Q: A phenylalanine sits in a loop of the target, an HTH cro/C1-type domain-containing protein from Pilimelia. What are the sequences?

A: Target: MAVAGRMSDLTPDASPAHRFGAALRSWRIRRELSQQGLADIVFQSAQTVAKVERAQRWPSRELAETCDKVLAAGGELEALWPPVRAQQLAADGRRRVAGREHRTTGSAASDGDLYK

Starting binder, an 85-residue minibinder: QEITEEEEEEAMELIKKYAKEEGINPSNPKSFFKKMMRKVIIEEMEKLKKARGIDEPDLSGAELHAFLKFVKKRAFRRLMKEFSQ

Backbone model:
Amino acid sequence: MAVAGRMSDLTPDASPAHRFGAALRSWRIRRELSQQGLADIVFQSAQTVAKVERAQRWPSRELAETCDKVLAAGGELEALWPPVRAQQLAADGRRRVAGREHRTTGSAASDGDLYK
Amino acid sequence: QEITEEEEEEAMELIKKYAKEEGINPSNPKSFFKKMMRKVIIEEMEKLKKARGIDEPDLSGAELHAFLKFVKKRAFRRLMKEFSQ
Repeated sequence: MAVAGRMSDLTPDASPAHRFGAALRSWRIRRELSQQGLADIVFQSAQTVAKVERAQRWPSRELAETCDKVLAAGGELEALWPPVRAQQLAADGRRRVAGREHRTTGSAASDGDLYK
Repeated sequence: QEITEEEEEEAMELIKKYAKEEGINPSNPKSFFKKMMRKVIIEEMEKLKKARGIDEPDLSGAELHAFLKFVKKRAFRRLMKEFSQ
């Protein structure tokens, strides 16, 4: 696909992170919980929930598991998480291949964010 | 349903004591507290679903929110009792 950039980030099929975020939003809305309401229960900020839903922040394994249980998502969110982890690791590997570790690492500035 | 600042301070002191006894890094007690709370919330939620016959979530909106807040309060009380022993 020639669309490897941020222009396709806004759909569930753009990446595993987008698929996870769309599923999280769908389950949250299905349970009629606000982003703040979910965040309070899972000990996150509403901003973190919103960013994960929009694929602007990597979900942790713990977040995926806790949200799955709280939303009674039947394991769907847990099952969608391993591909997100693989995506995250691949992104980190591409930055390390660029050889920036020996000078001054810029990877720390973008490791927690998706699609900057 | 709200945890006061005094309750948070008490919780942090008990968590530091418990973490030290369990050999866990006490320098990050908030993170440890959050992890334990999430674990206990899931356990208490499953107990209450069994006891009340809430097997699938017909709950949504305000009812689900109230249920989850109730579970969170129960989890906090249980965790504080465990830490004070």

That residue is the target's F43, and the binder's second and third helices meet it and the surface nearby. Every structure and outcome here is predicted, with no binding measurements involved.

Q: Binder F33, in helix 2, grazes target F43, and L68, in helix 3, rests on target I41 and V70. Say we engineer F to K at position 33 and L to F at position 68. Predicted gain, loss, or no real change?

A: A large loss. F68 keeps those partners, but K33 has no stable contact. This mutant cannot separate the two effects.

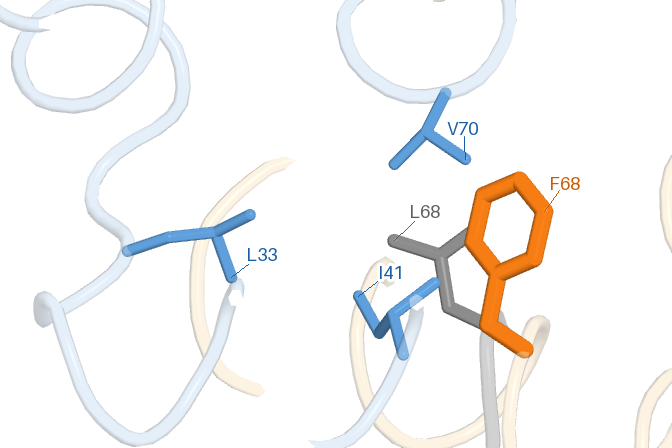
L to F at position 68 by target L33, I41 and V70, with the old side chain gray, the new orange and target residues blue. In every panel, a dashed line is a polar contact in that particular model; a bond that most other predictions lack is treated as absent in the text.

Q: Binder G61, in helix 3, makes a backbone hydrogen bond with target R31. Quick check on G to L at position 61: predicted gain, loss, or wash?

A: Loss. Leucine touches target R31 and E32, but the hydrogen bond goes, perhaps because a side chain hinders close backbone approach.

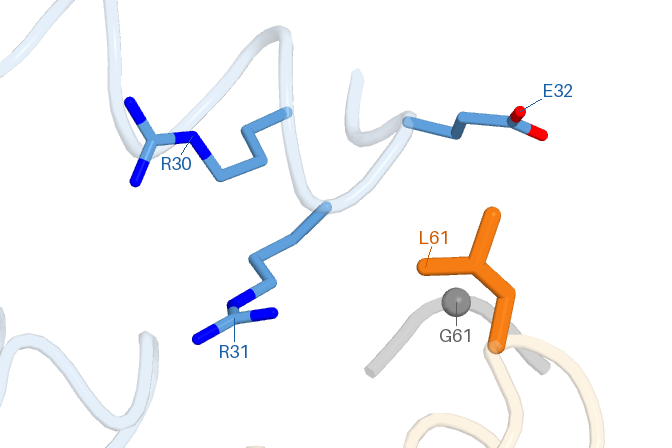
G to L at position 61, overlaid near target R30, R31 and E32.

Q: Binder I41, in helix 2, leans on target F43. How does I to Y at position 41 affect the modelled bound state?

A: It is greatly destabilised. Tyrosine meets target I41 and V70 instead, suggesting that a ring fits poorly beside F43.

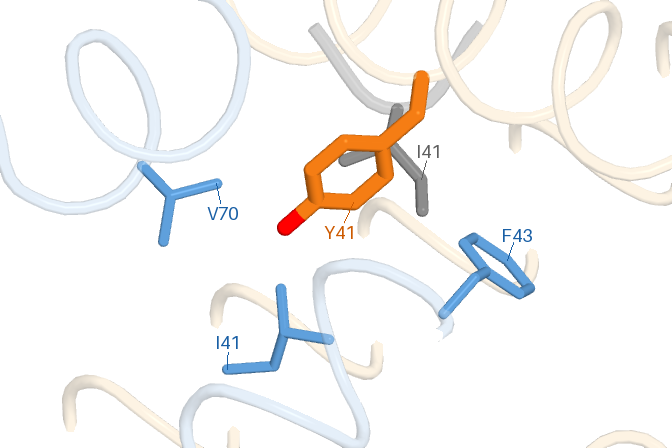
I to Y at position 41, with target I41, F43 and V70.

Q: Tighter or looser predicted binding after I to H at position 41, the same F43 contact?

A: Much looser, with no reliable pose. Both rings fare badly, so this spot probably suits a branched aliphatic side chain.

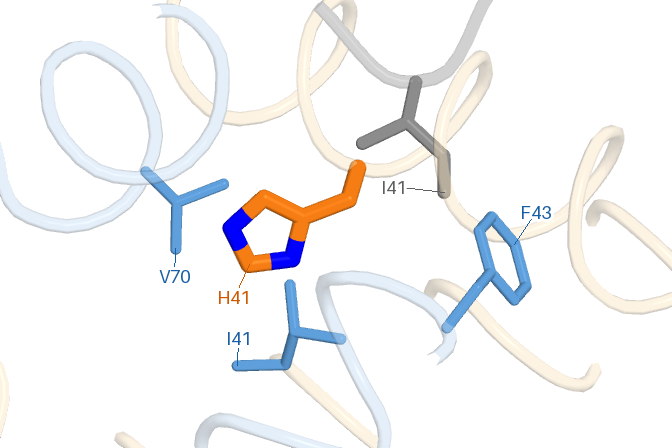
I to H at position 41, with target I41, F43 and V70.

Q: Does L to F at position 68 alone, facing target I41 and V70, compromise predicted binding relative to the running best?

A: No, it roughly matches it and is not kept. The ring reaches the same hydrophobic pair. This points to K33, alone or in combination, as the first mutant's problem.

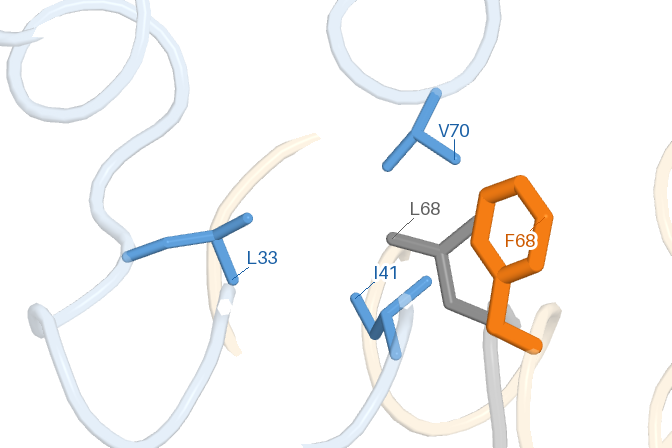
L to F at position 68, with target L33, I41 and V70.

Q: Claim: F to Y at position 33, where the binder only brushes target F43, improves predicted binding. Agree or disagree?

A: Agree, and this becomes the running best. Y33 settles against F43, so closer aromatic packing is the likely benefit.

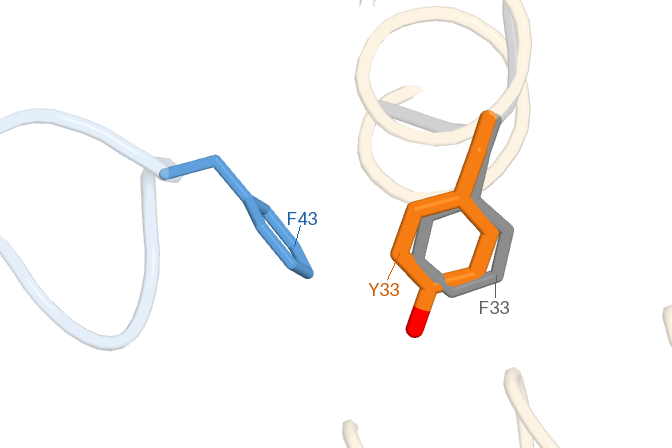
F to Y at position 33, with target F43.

Q: Binder E8, in helix 1, skims target F43. K72, in helix 3, touches F43 and hydrogen-bonds to target D40's backbone. Say we introduce E to Q at position 8 and K to R at position 72. What is predicted?

A: A loss. R72 preserves lysine's contacts, Q8 has no lasting ones, and binder R38 stops packing against F43. Neither mutation can be singled out.

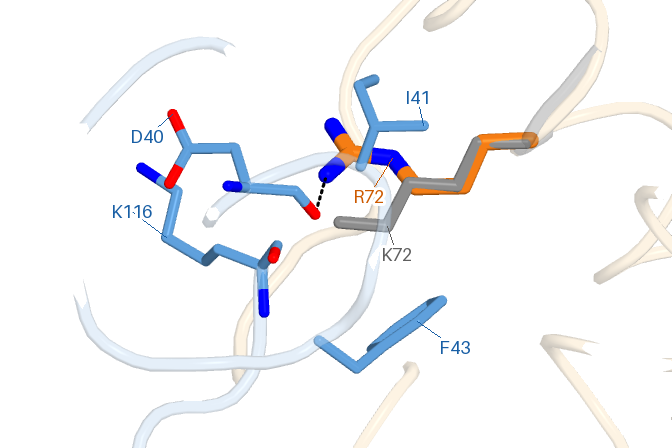
K to R at position 72, overlaid near target D40, I41 and F43.

Q: With Y33 in place, G to L at position 61, the backbone partner of target R31: predicted gain, loss, or wash?

A: Loss. Leucine again trades the hydrogen bond for contact with R31 and E32. Binder H65 gains a bond to R31's backbone, but R38 loses one to target V42, suggesting a shifted fit.

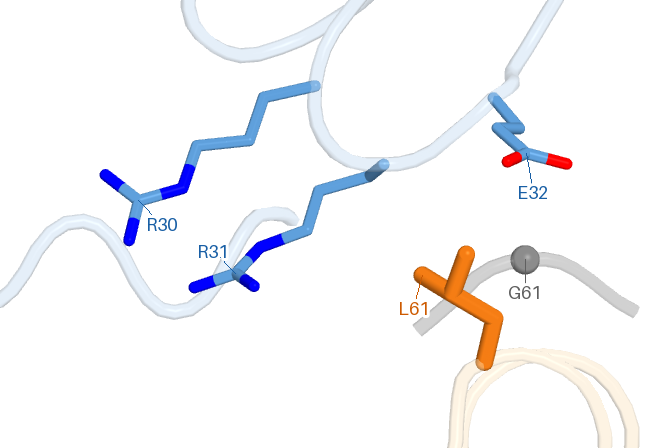
G to L at position 61, overlaid near target R30, R31 and E32.

Q: Binder L68 covers target I41 and V70. What does L to S at position 68 do to the modelled bound state?

A: It destabilises it greatly. Serine reaches only I41, and is probably too small and polar for this patch.

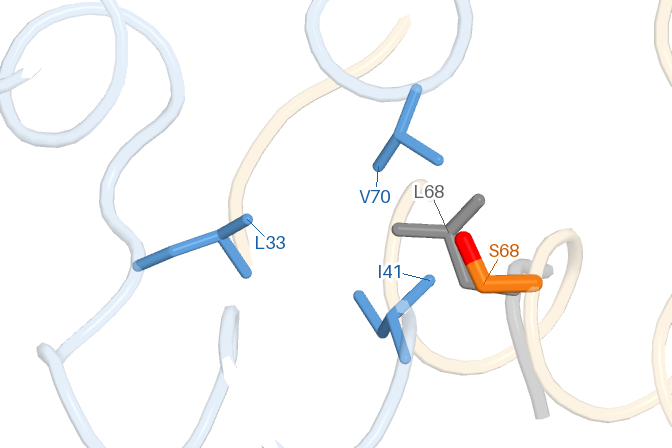
L to S at position 68, with target L33, I41 and V70.

Q: Binder R38, in helix 2, hydrogen-bonds to the backbone of target V42 and F43, forms a salt bridge with E62, and touches F43 and T66. Tighter or looser predicted binding after R to K at position 38?

A: Looser. Lysine keeps the salt bridge and much of the packing but loses the backbone bonds. Arginine's branched hydrogen-bonding head apparently matters beyond its charge.

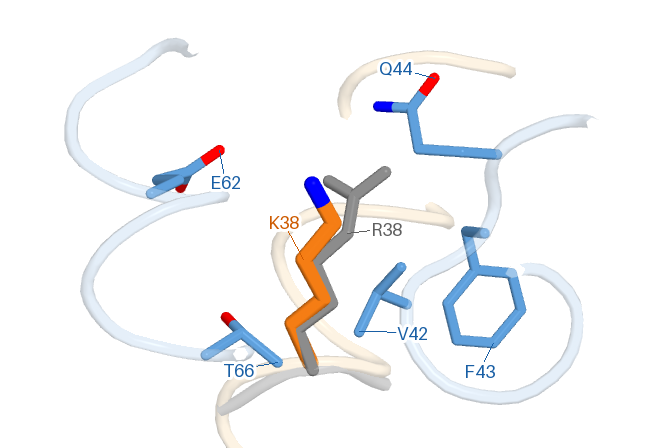
R to K at position 38, with target V42, F43, E62 and T66.

Q: Binder M37, in helix 2, lies against target F43. Does M to Q at position 37 compromise predicted binding?

A: Yes, severely. Glutamine still touches F43, but binder R38 loses its hold there. A polar amide is probably a poor substitute for methionine against the ring.

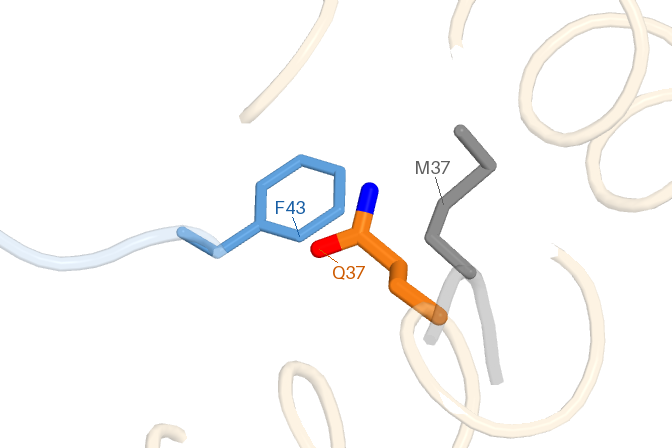
M to Q at position 37, with target F43.

Q: Binder E56, in a loop, grazes target A72, while L68 sits on target I41 and V70. Claim: E to L at position 56 with L to E at position 68 beats the running best in predicted binding. Agree?

A: Disagree; it is far worse. L56 contacts A72 and E68 keeps leucine's partners, but binder S60 and G61 lose their contacts with target R31. A charge on the hydrophobic patch is a plausible cause, though it is not isolated.

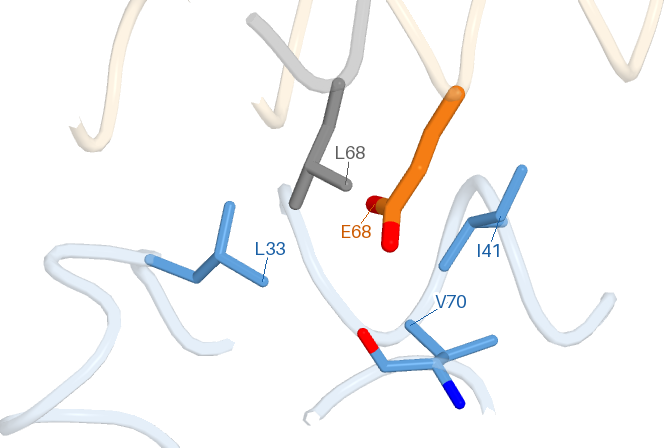
L to E at position 68, with target L33, I41 and V70.

Q: Say we make G to D at position 61, where the binder's backbone bonds to target R31. Predicted gain, loss, or no real change?

A: A large loss, leaving no trustworthy pose. Aspartate may disturb that close approach while also repelling target E32.

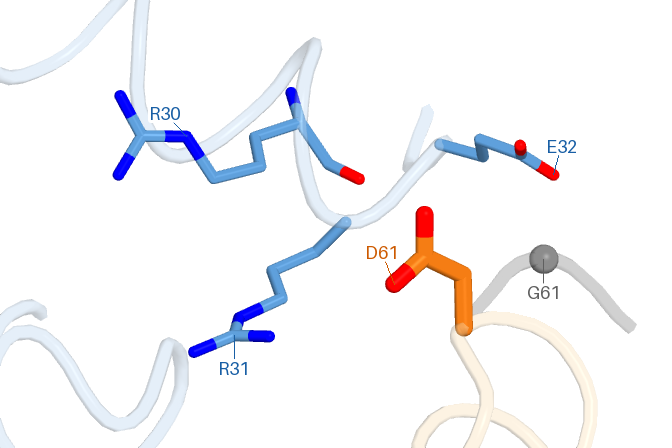
G to D at position 61, overlaid on the earlier pose near target R30, R31 and E32.

Q: Binder K49, in helix 2, has no regular partner, and G61 bonds to target R31. K to Y at position 49 plus G to L at position 61: predicted gain, loss, or wash?

A: Gain, and both mutations join Y33 in the running best. Y49 lies against target K69 and A72 and hydrogen-bonds to K69's backbone, while L61 touches R31 and E32. Since L61 alone hurts, tyrosine's new foothold is the likelier source, but Y49 is never tested separately.

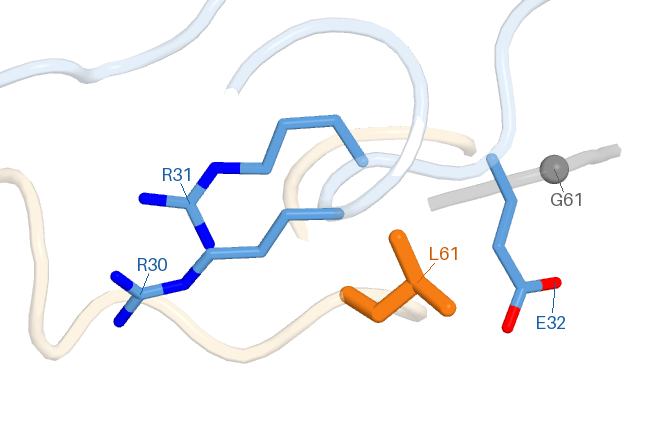
G to L at position 61, overlaid near target R30, R31 and E32.

Q: Binder L68 still meets target I41 and V70. How does L to M at position 68 affect the modelled bound state?

A: It is greatly destabilised. Methionine keeps both partners and adds target L33, although binder K35 loses a salt bridge to target E62. The contacts do not clearly explain so large a drop.

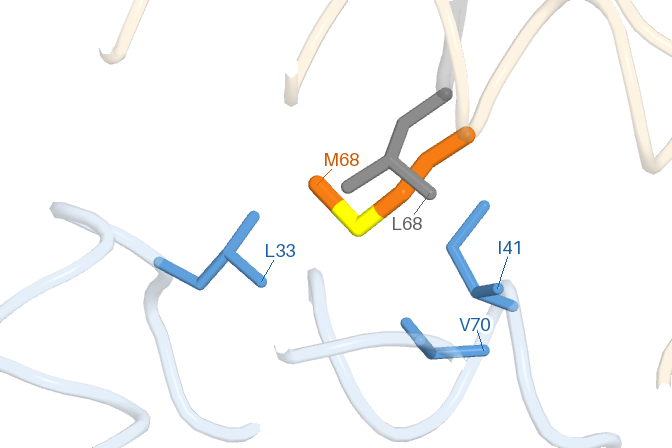
L to M at position 68, with target L33, I41 and V70.

Q: Next to L68 and its hydrophobic partners, binder K69 has no consistent target contact. Tighter or looser predicted binding after L to S at position 68 and K to L at position 69?

A: Much looser, and no dependable pose emerges. Serine's earlier showing makes it the suspect, but both positions change.

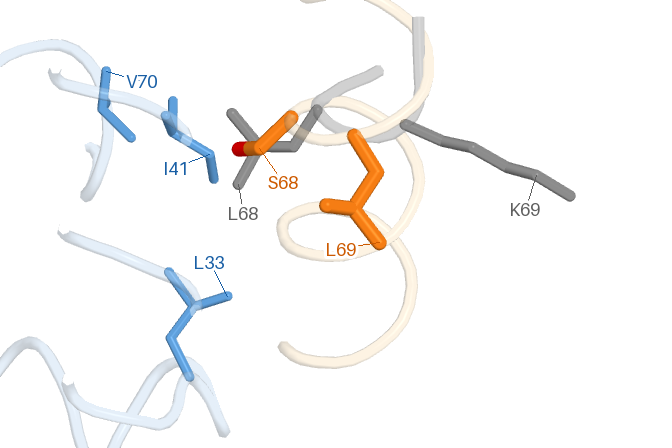
L to S at position 68 and K to L at position 69, with target L33, I41 and V70.

Q: Does L to S at position 68 alone, opposite target I41 and V70, compromise the running best's predicted binding?

A: Yes, severely, again without a reliable pose. Serine suffices for the loss, presumably by leaving the patch uncovered.

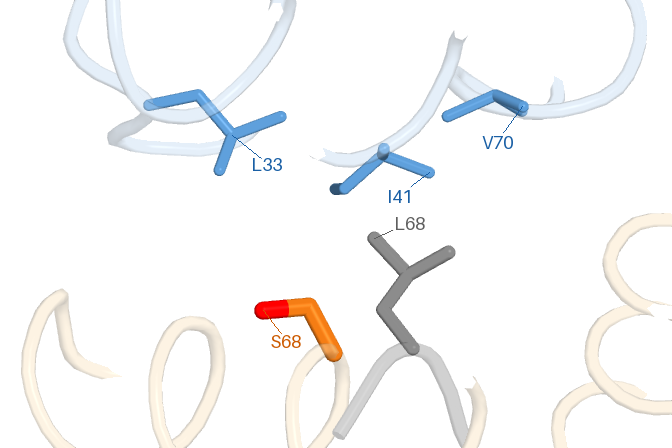
L to S at position 68, with target L33, I41 and V70.

Q: Claim: M to P at position 37, a contact for target F43, improves predicted binding. Agree or disagree?

A: Disagree; it is far worse, with no convincing pose. Proline removes the long nonpolar side chain and probably distorts helix 2.

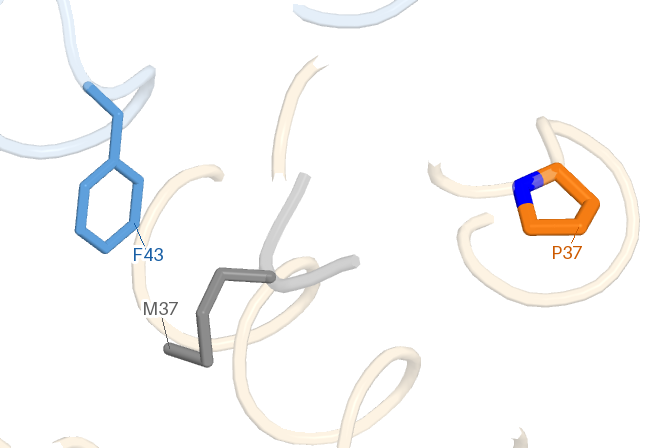
M to P at position 37, overlaid on the earlier pose near target F43.

Q: Binder L64, in helix 3, touches target R31. Say we engineer L to V at position 64. Predicted gain, loss, or no real change?

A: No real change, so leucine stays. Valine still reaches R31, suggesting some freedom in size here.

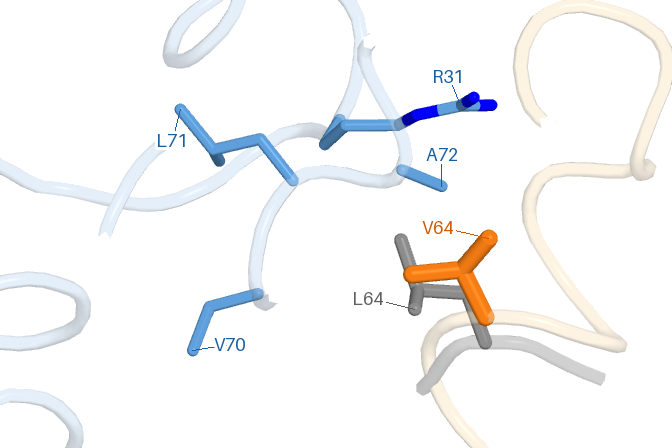
L to V at position 64, with target R31, V70, L71 and A72.

Q: Which design is best overall?

A: The one with F to Y at position 33, K to Y at position 49 and G to L at position 61. It has a confidently modelled interface and is predicted to bind far better than the start.

Its sequence: QEITEEEEEEAMELIKKYAKEEGINPSNPKSFYKKMMRKVIIEEMEKLYKARGIDEPDLSLAELHAFLKFVKKRAFRRLMKEFSQ

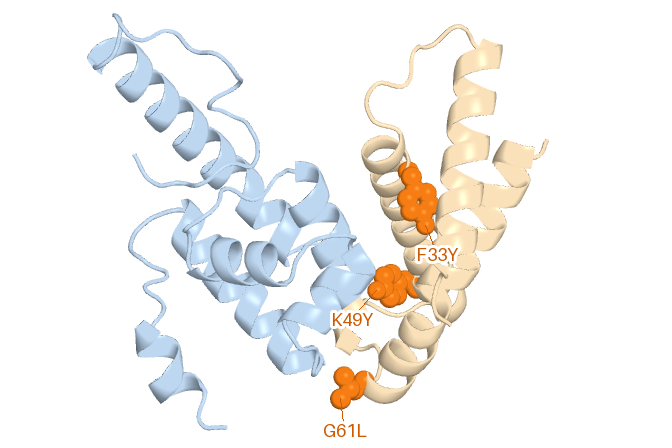
The final complex, with the target pale blue, the binder pale orange and side chains that differ from the start as orange spheres.

Q: What does this target want from a binder?

A: The predictions favor nonpolar packing around target F43, from methionine at binder position 37 and isoleucine at 41. Tyrosine is favored at 33, though it is not a steady contact in the final model. Position 38 wants arginine, which engages both the target's loop backbone and E62. Target I41 and V70 call for leucine at 68, with phenylalanine tolerated in the starting design. Tyrosine at 49 appears to add a hold on target K69 and A72, and leucine at 61 is favored only alongside it. Position 64 accepts leucine or valine.

The predictions disfavor glutamine or proline at 37, tyrosine or histidine at 41, lysine at 38, aspartate at 61, and serine or methionine at 68. Lysine at 33 and glutamate at 68 are also suspect, although each appears only with another mutation.